Editing a nanobody against an ASCH domain from Enterobacterales

The target was an ASCH domain from Enterobacterales: MANELLQLVLSGDKTATCGSYASYRQEKSPLLGDYSVILDGRGEPACVIRTLSLRLIRYCDVTAEMAAKEGEGDKSLEFWQQGHRAFFSREGSFAPDMWLVFEEFELVEAI

The starting nanobody, numbered sequentially along its chain, was: QLQLVESGGGLVQAGGSMRLSCAASGTIAYYAMGWHRQAPGKQRELVAKIVGDSPTYDDSVKGRFTISRDNTKNTVYLQMNSLKVEDTAVYYCAANDQLRPWGLYWGQGTQVTVSS

Every structure and outcome described here was computed, and none was measured in an experiment.

Candidate 1 made the binder edits Tyr30→Phe in CDR1 and Leu99→Tyr and Arg100→Thr in CDR3, and was predicted to diminish binding. The edits removed a hydroxyl and a positive charge and added a ring. Neither this candidate nor the starting design could be placed reliably on the target, so contacts offered no explanation.

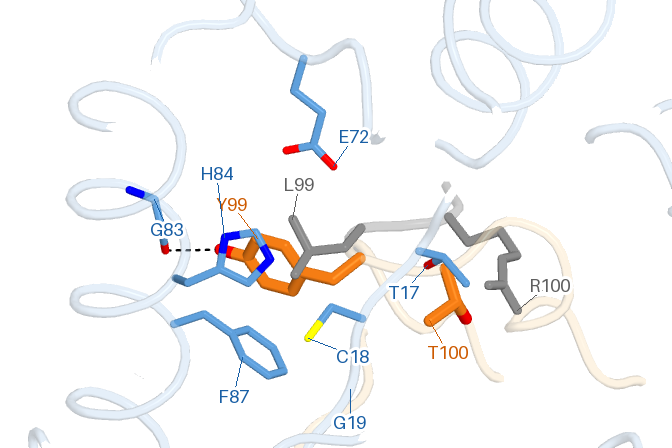
Binder edits Leu99→Tyr and Arg100→Thr, with old side chains in gray overlaid on new ones in orange, and target Thr17, Glu72 and His84 in blue. Here and below, any dashes link polar atoms that lie close in one sampled model; the description keeps to bonds found in a majority of the models.

Candidate 2 combined Tyr30→Gln, Gln98→Phe, Leu99→His and Arg100→Tyr, and was expected to be a weaker binder than the start. Aromatic rings can bury much surface, but adding them to CDR3 produced no convincing binding arrangement.

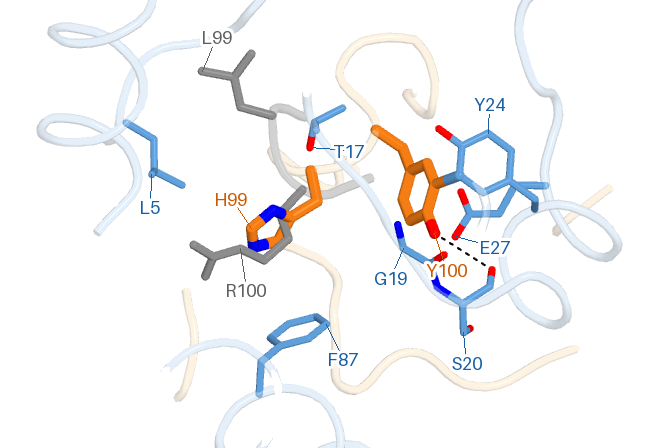
Leu99→His and Arg100→Tyr, with target Leu5, Tyr24 and Phe87.

Candidate 3, with Asp97→Val, Gln98→Trp, Leu99→Phe and Arg100→Met, was predicted to diminish binding. This stretch of CDR3 became uniformly hydrophobic, yet the binder's position stayed uncertain, suggesting that greasiness alone was not enough.

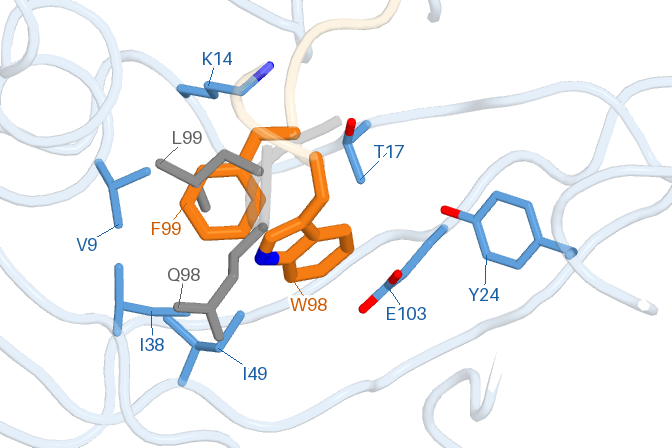
Leu99→Phe and Gln98→Trp, with target Val9, Tyr24 and Ile38.

Candidate 4 introduced Tyr30→Trp, Lys49→Arg and Leu99→Asp, a set predicted to be damaging. It enlarged a CDR1 ring, preserved a positive charge in CDR2 and added an acid to CDR3. No dependable model of the complex showed which edit mattered.

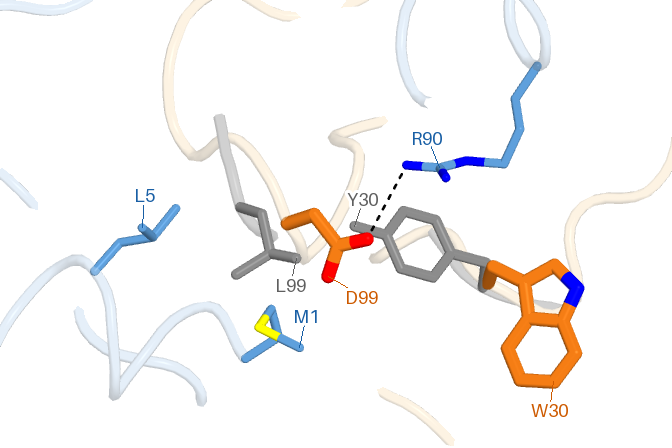
Leu99→Asp and Tyr30→Trp, with target Met1, Leu5 and Arg90.

Candidate 5 carried Lys49→Thr, Trp102→Asn and Leu104→Asn, and was expected to be a weaker binder. These smaller polar side chains left the placement unresolved and the outcome unexplained. The starting design remained the running best.

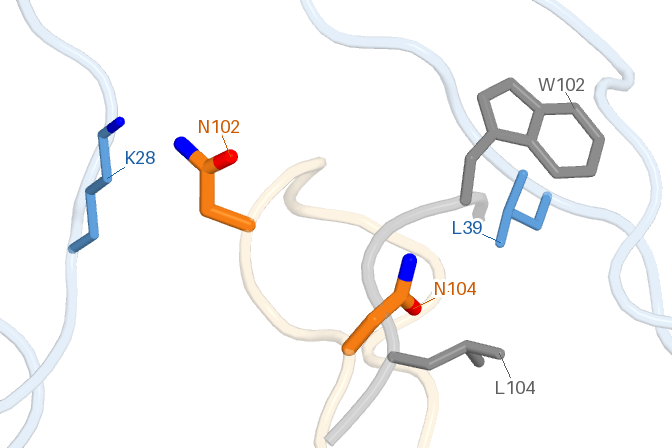
Trp102→Asn and Leu104→Asn, with target Lys28 and Leu39.

Candidate 6 made the single CDR3 edit Trp102→Tyr, which was predicted to boost binding. The binder now took up a defined position. Its Tyr102 ring lay against target His84, Phe87 and Phe88, while the residue hydrogen-bonded to target Glu72 and paired backbone to backbone with target Ser20. Tyrosine probably suited this site because it offered a smaller ring to the aromatic helix face and a hydroxyl to the nearby acid. This candidate became the running best.

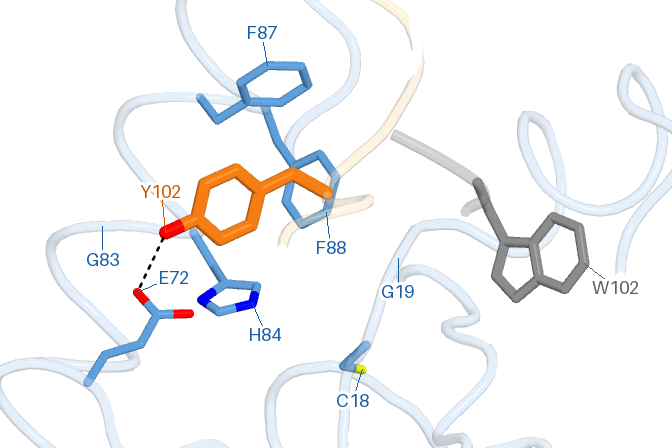
Trp102→Tyr, with target Glu72, His84, Phe87 and Phe88.

Candidate 7 added Tyr30→Leu, Asp97→Ser, Arg100→Lys and Leu104→Met, and was predicted to diminish binding sharply. In the running best, binder Tyr30 had rested on target Ala2, Leu39 and Gly41, binder Arg100 had formed a salt bridge with target Glu72, and binder Leu104 had contacted target Ser23 and Glu27. The candidate could no longer be placed reliably, even though position 100 stayed positive and position 104 hydrophobic.

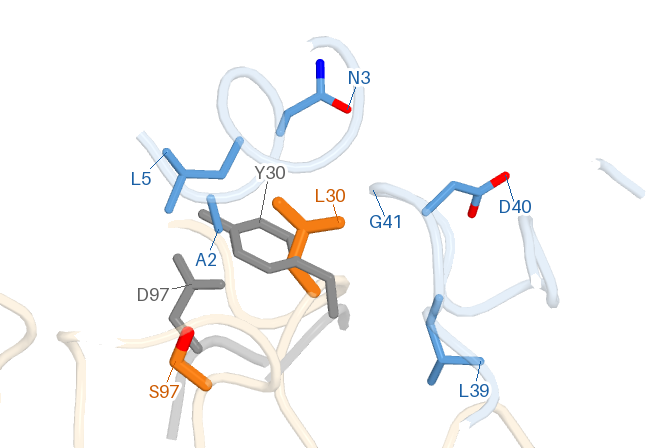
Tyr30→Leu and Asp97→Ser, with target Ala2, Leu39 and Gly41.

Candidate 8 made only Arg100→Gly, an edit predicted to be damaging. Glycine formed a backbone hydrogen bond to target Thr17 but gave up arginine's packing against target Leu5 and its salt bridge with target Glu72. Binder Tyr30 also left target Gly41. The lost side-chain contacts, perhaps with added loop flexibility, were the likely cost.

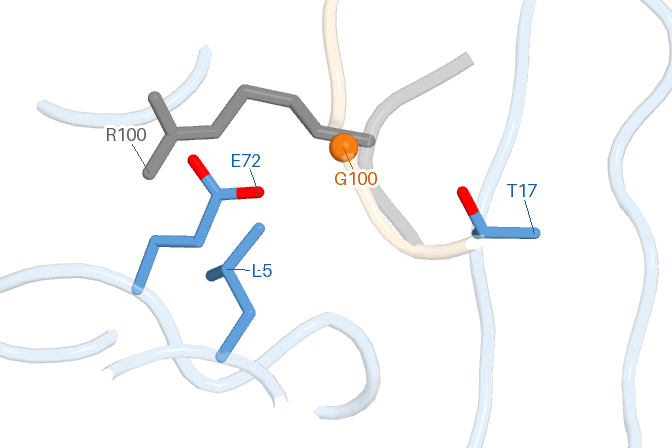
Arg100→Gly, with target Leu5, Thr17 and Glu72.

Candidate 9 joined Val51→Leu and Thr56→Asp in CDR2 with Asn96→Tyr and Pro101→Arg in CDR3, and was predicted to be advantageous. Binder Leu51 and Tyr96 settled against target Leu39 and Glu27, respectively, which their predecessors had only grazed. Binder Asp56 gained a salt bridge with target Lys28. Binder Arg101 kept proline's contact with target Thr17, extended across target Cys18, Gly19 and Pro30, and paired with the charge of target Glu103. Longer reach and complementary charges plausibly outweighed the loss of binder Tyr30's contact with target Gly41, though no edit was isolated. All four passed into the new running best.

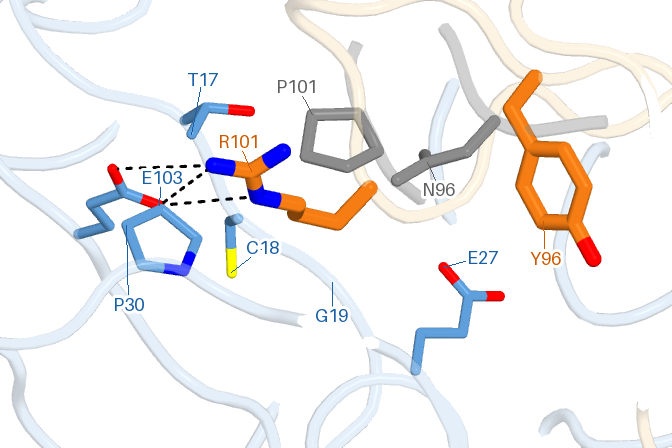
Pro101→Arg and Asn96→Tyr, with target Thr17, Glu27, Pro30 and Glu103.

Candidate 10, bearing Tyr31→Phe, Gln98→Ile, Arg100→Pro and Gly103→Leu, was expected to be a much weaker binder. Binder Gln98 had lain against target Ile38 and Leu39 and hydrogen-bonded to the latter's backbone, which an isoleucine side chain cannot do. Proline removed the charge facing target Glu72 and would also constrain the loop. Either change could have contributed to the loss of a well-defined complex.

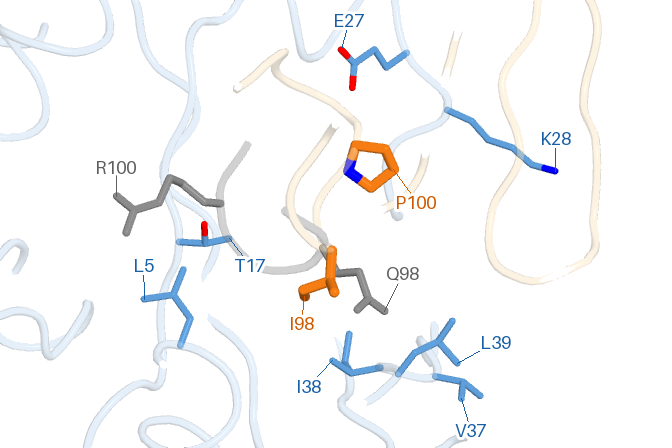
Gln98→Ile and Arg100→Pro, with target Leu5, Ile38 and Leu39.

Candidate 11 combined Gln98→Ile, Gly103→Leu and Leu104→Val, and was predicted to be severely damaging. Its placement became uncertain even with binder Arg100 intact. Binder Gly103 had skimmed target Phe87 and binder Leu104 had packed against it, so reshaping this pair may have crowded the loop, besides any cost of replacing the glutamine.

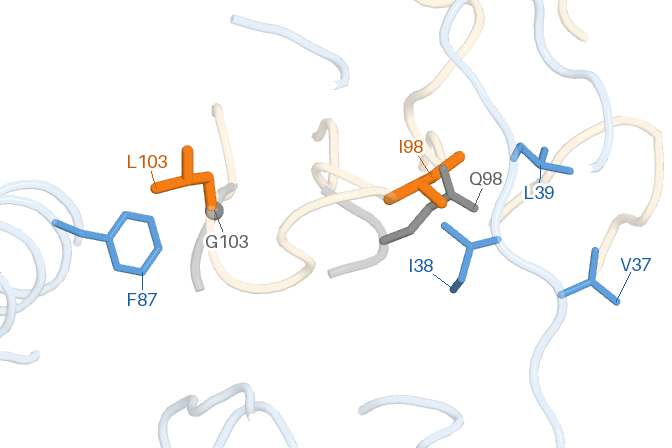
Gln98→Ile and Gly103→Leu, with target Ile38, Leu39 and Phe87.

Candidate 12 introduced Ala29→Tyr, Leu51→Phe and Leu99→Lys, and was predicted to diminish binding greatly. No reliable arrangement remained. Binder Leu99 had nestled among target Leu5, Leu6, Val9 and Ile38, a hydrophobic patch probably ill suited to a charged lysine. The new rings might also have been too bulky where binder Ala29 had met target Arg42 and binder Leu51 had met target Leu39.

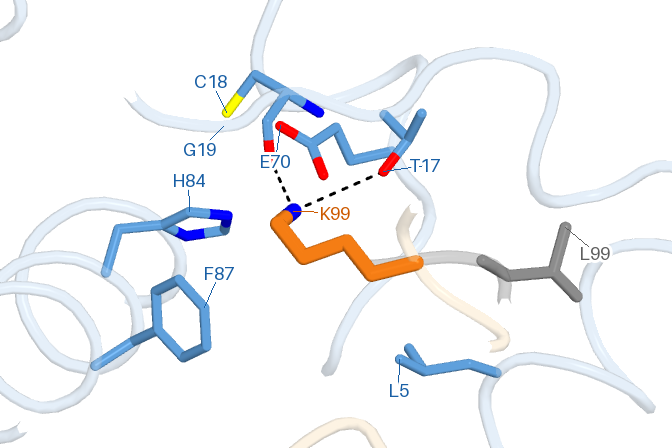
Leu99→Lys, with target Leu5, Thr17 and Glu70.

Candidate 13 carried Ala29→Ser, Asp56→Ile, Arg100→Glu and Leu104→Phe, and was expected to be a far weaker binder. The salt bridges to target Lys28 and Glu72 disappeared, and binder Glu100 sat close to target Glu70 and Glu72, making repulsion a likely contributor. Binder Ser29 traded packing on target Arg42 for a hydrogen bond to the backbone of target Gly41. Binder Phe104 only brushed target Phe87 and Glu91, and binder Tyr102 lost target Phe88.

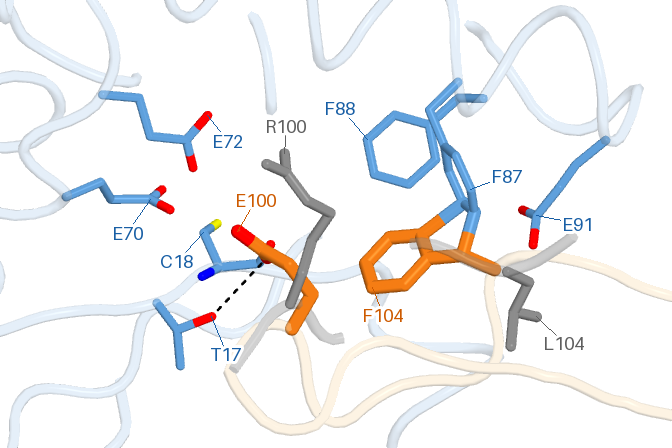
Arg100→Glu and Leu104→Phe, with target Glu70, Glu72 and Phe87.

In candidate 14, Tyr96→Leu, Asp97→Leu, Arg101→Phe and Tyr102→Arg were together predicted to be highly damaging. The edits removed the rings that had met target Glu27 and the target's aromatic helix face, along with the charge paired with target Glu103. The binder's position became indeterminate. Given candidate 6, losing binder Tyr102 was a reasonable suspect.

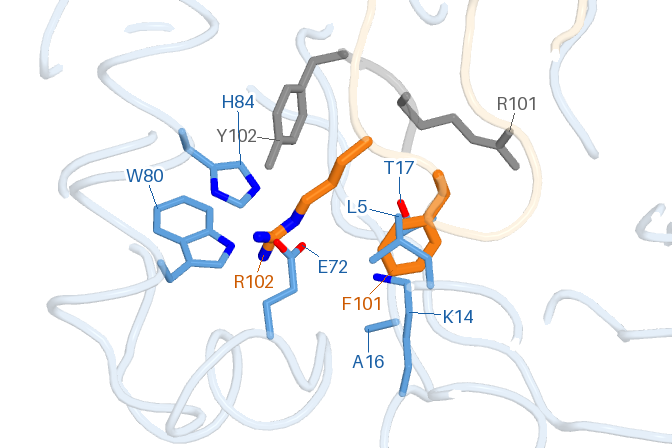
Arg101→Phe and Tyr102→Arg, with target Thr17, Glu72 and His84.

Candidate 15 made Tyr30→Ala, Asp97→Asn and Gly103→Leu, and was predicted to diminish binding steeply. Alanine removed the ring that had rested on target Ala2 and Asp40, whereas binder Asp97 had only grazed target Leu5. Like the earlier candidates with Gly103→Leu, this one lacked a trustworthy placement, hinting that the loop needed glycine's small size or backbone freedom.

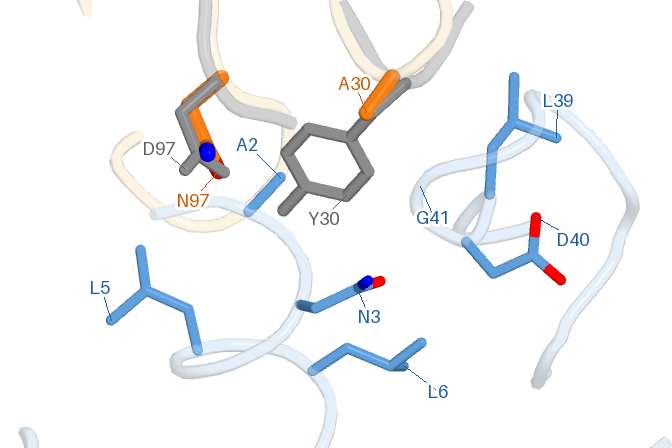
Tyr30→Ala and Asp97→Asn, with target Ala2, Leu5 and Asp40.

Candidate 16, with Tyr30→Phe, Tyr31→Gln and Asp56→Trp, was expected to be a weaker binder. Binder Gln31 gained packing against target Leu39 and a hydrogen bond to its backbone, and binder Tyr102 reached target Gly19. However, CDR1 lost its packing on target Ala2, Asp40 and Arg42, and binder Trp56 found nothing steady to replace the salt bridge with target Lys28. The losses apparently outweighed the gains.

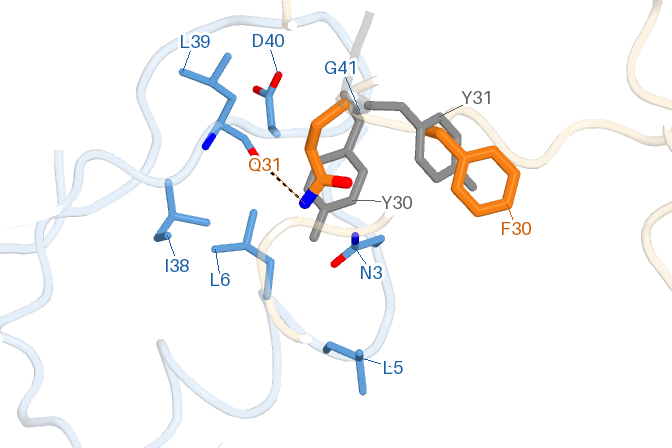
Tyr30→Phe and Tyr31→Gln, with target Leu39, Asp40 and Gly41.

Candidate 17 combined Asp53→Thr, Arg101→Gln and Leu104→Phe, and was predicted to boost binding greatly. Binder Gln101 gave up the salt bridge with target Glu103 but hydrogen-bonded to target Lys14, Thr17 and Glu72 and lay against target Leu5. An amide both donates and accepts hydrogen bonds, which may have suited this site of mixed charge. Binder Arg100 moved from target Leu5 and Glu72 to target Tyr24 and Pro30, and took over the bridge to target Glu103.

Binder Phe104 lay along target Ser23, Gln26 and Glu27, with a backbone hydrogen bond to that serine, whereas leucine had met target Phe87. The same edit had made only glancing contacts in candidate 13, so its value probably depended on the surrounding loop. Binder Gln1 gained target Arg90 and binder Tyr96 gained target Ser23, while packing on target Asp40 and Leu6 lapsed. Position 53 in CDR2 had no steady contact before or after. No edit could be credited alone, and all three entered the new running best.

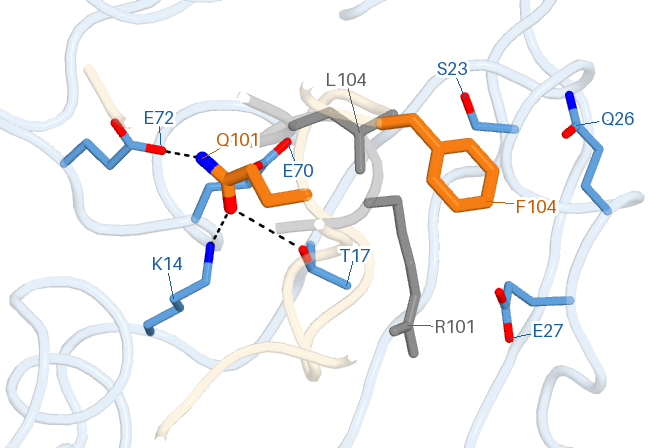
Arg101→Gln and Leu104→Phe, with target Lys14, Thr17, Ser23, Glu27 and Glu72.

Candidate 18 introduced Asp97→Asn, Arg100→Gly and Gln101→Arg, a set predicted to be very damaging. Glycine lost the salt bridge to target Glu103, and binder Arg101 did not reclaim it, merely brushing target Thr17 in place of glutamine's hydrogen bonds. Binder Tyr102 also lost its backbone pairing with target Cys18. New contacts from binder Tyr30 seemingly could not offset a loosened CDR3.

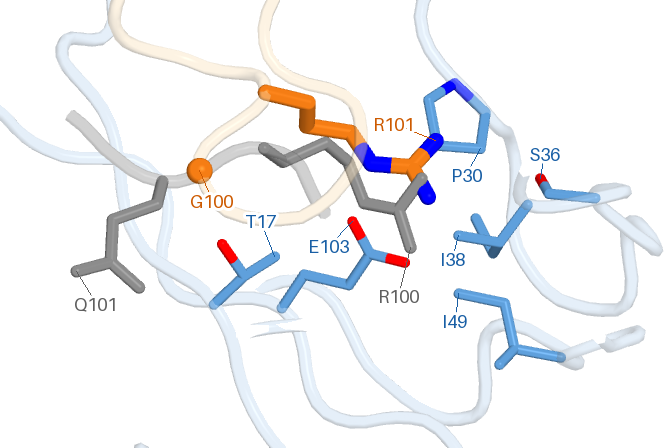
Gln101→Arg and Arg100→Gly, with target Thr17, Pro30 and Glu103.

Candidate 19 carried Tyr30→Ser, Tyr96→Asn and Asp97→His, and was expected to be a much weaker binder. The tyrosines' packing on target Asn3, Ser23 and Glu27 gave way to faint contacts. Binder Gln98 stopped packing on target Leu39, and binder Arg100 on target Tyr24 and Pro30. Despite gains such as binder His97 meeting target Ala2, the edits appeared to unsettle their neighbors.

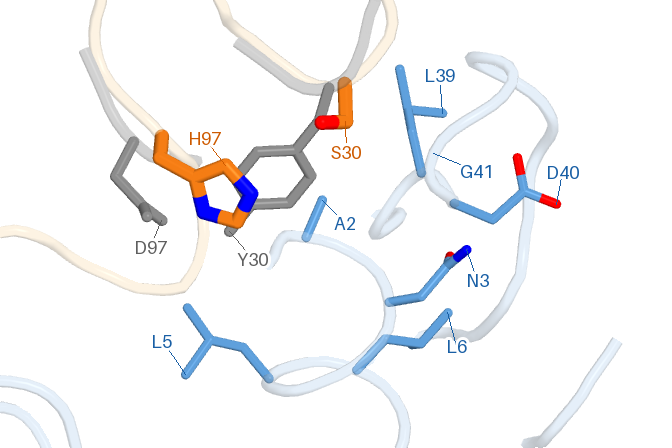
Tyr30→Ser and Asp97→His, with target Ala2, Asn3 and Leu39.

The best design overall was candidate 17, expected to be a much stronger binder than the start and modelled with a confident interface. Its net edits were Val51→Leu, Asp53→Thr, Thr56→Asp, Asn96→Tyr, Pro101→Gln, Trp102→Tyr and Leu104→Phe.

Its sequence was: QLQLVESGGGLVQAGGSMRLSCAASGTIAYYAMGWHRQAPGKQRELVAKILGTSPDYDDSVKGRFTISRDNTKNTVYLQMNSLKVEDTAVYYCAAYDQLRQYGFYWGQGTQVTVSS

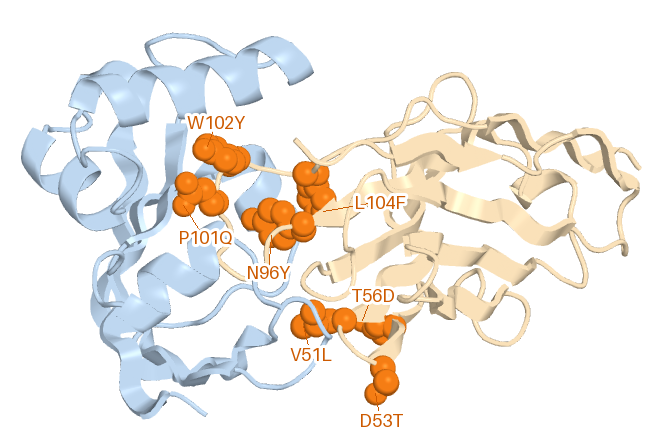
The whole final complex, with the target pale blue, the binder pale orange and side chains that differ from the start as orange spheres.

For this target, the predictions favored an interface carried by CDR3. The clearest evidence, from single edits, supported tyrosine at binder position 102, against target His84, Phe87 and Glu72, and arginine at binder position 100, within reach of a target acid. Grouped edits suggested a leucine at binder position 99 for the hydrophobic patch, glutamines at 98 and 101 for hydrogen bonding, and aromatic rings at 96 and 104 beside target Ser23 and Glu27. Around this core, binder Ala29, Tyr30 and Leu51 supplied packing, and binder Lys49 paired with target Glu27.

The predictions disfavored glycine or an acid at binder position 100, charges or rings at 99, leucine in place of Gly103, and replacement of Tyr30 or Asp97, although the sparse contacts of binder Asp97 did not explain why. Apart from Arg100→Gly, these cautions rested on edits made together and so remained inferences.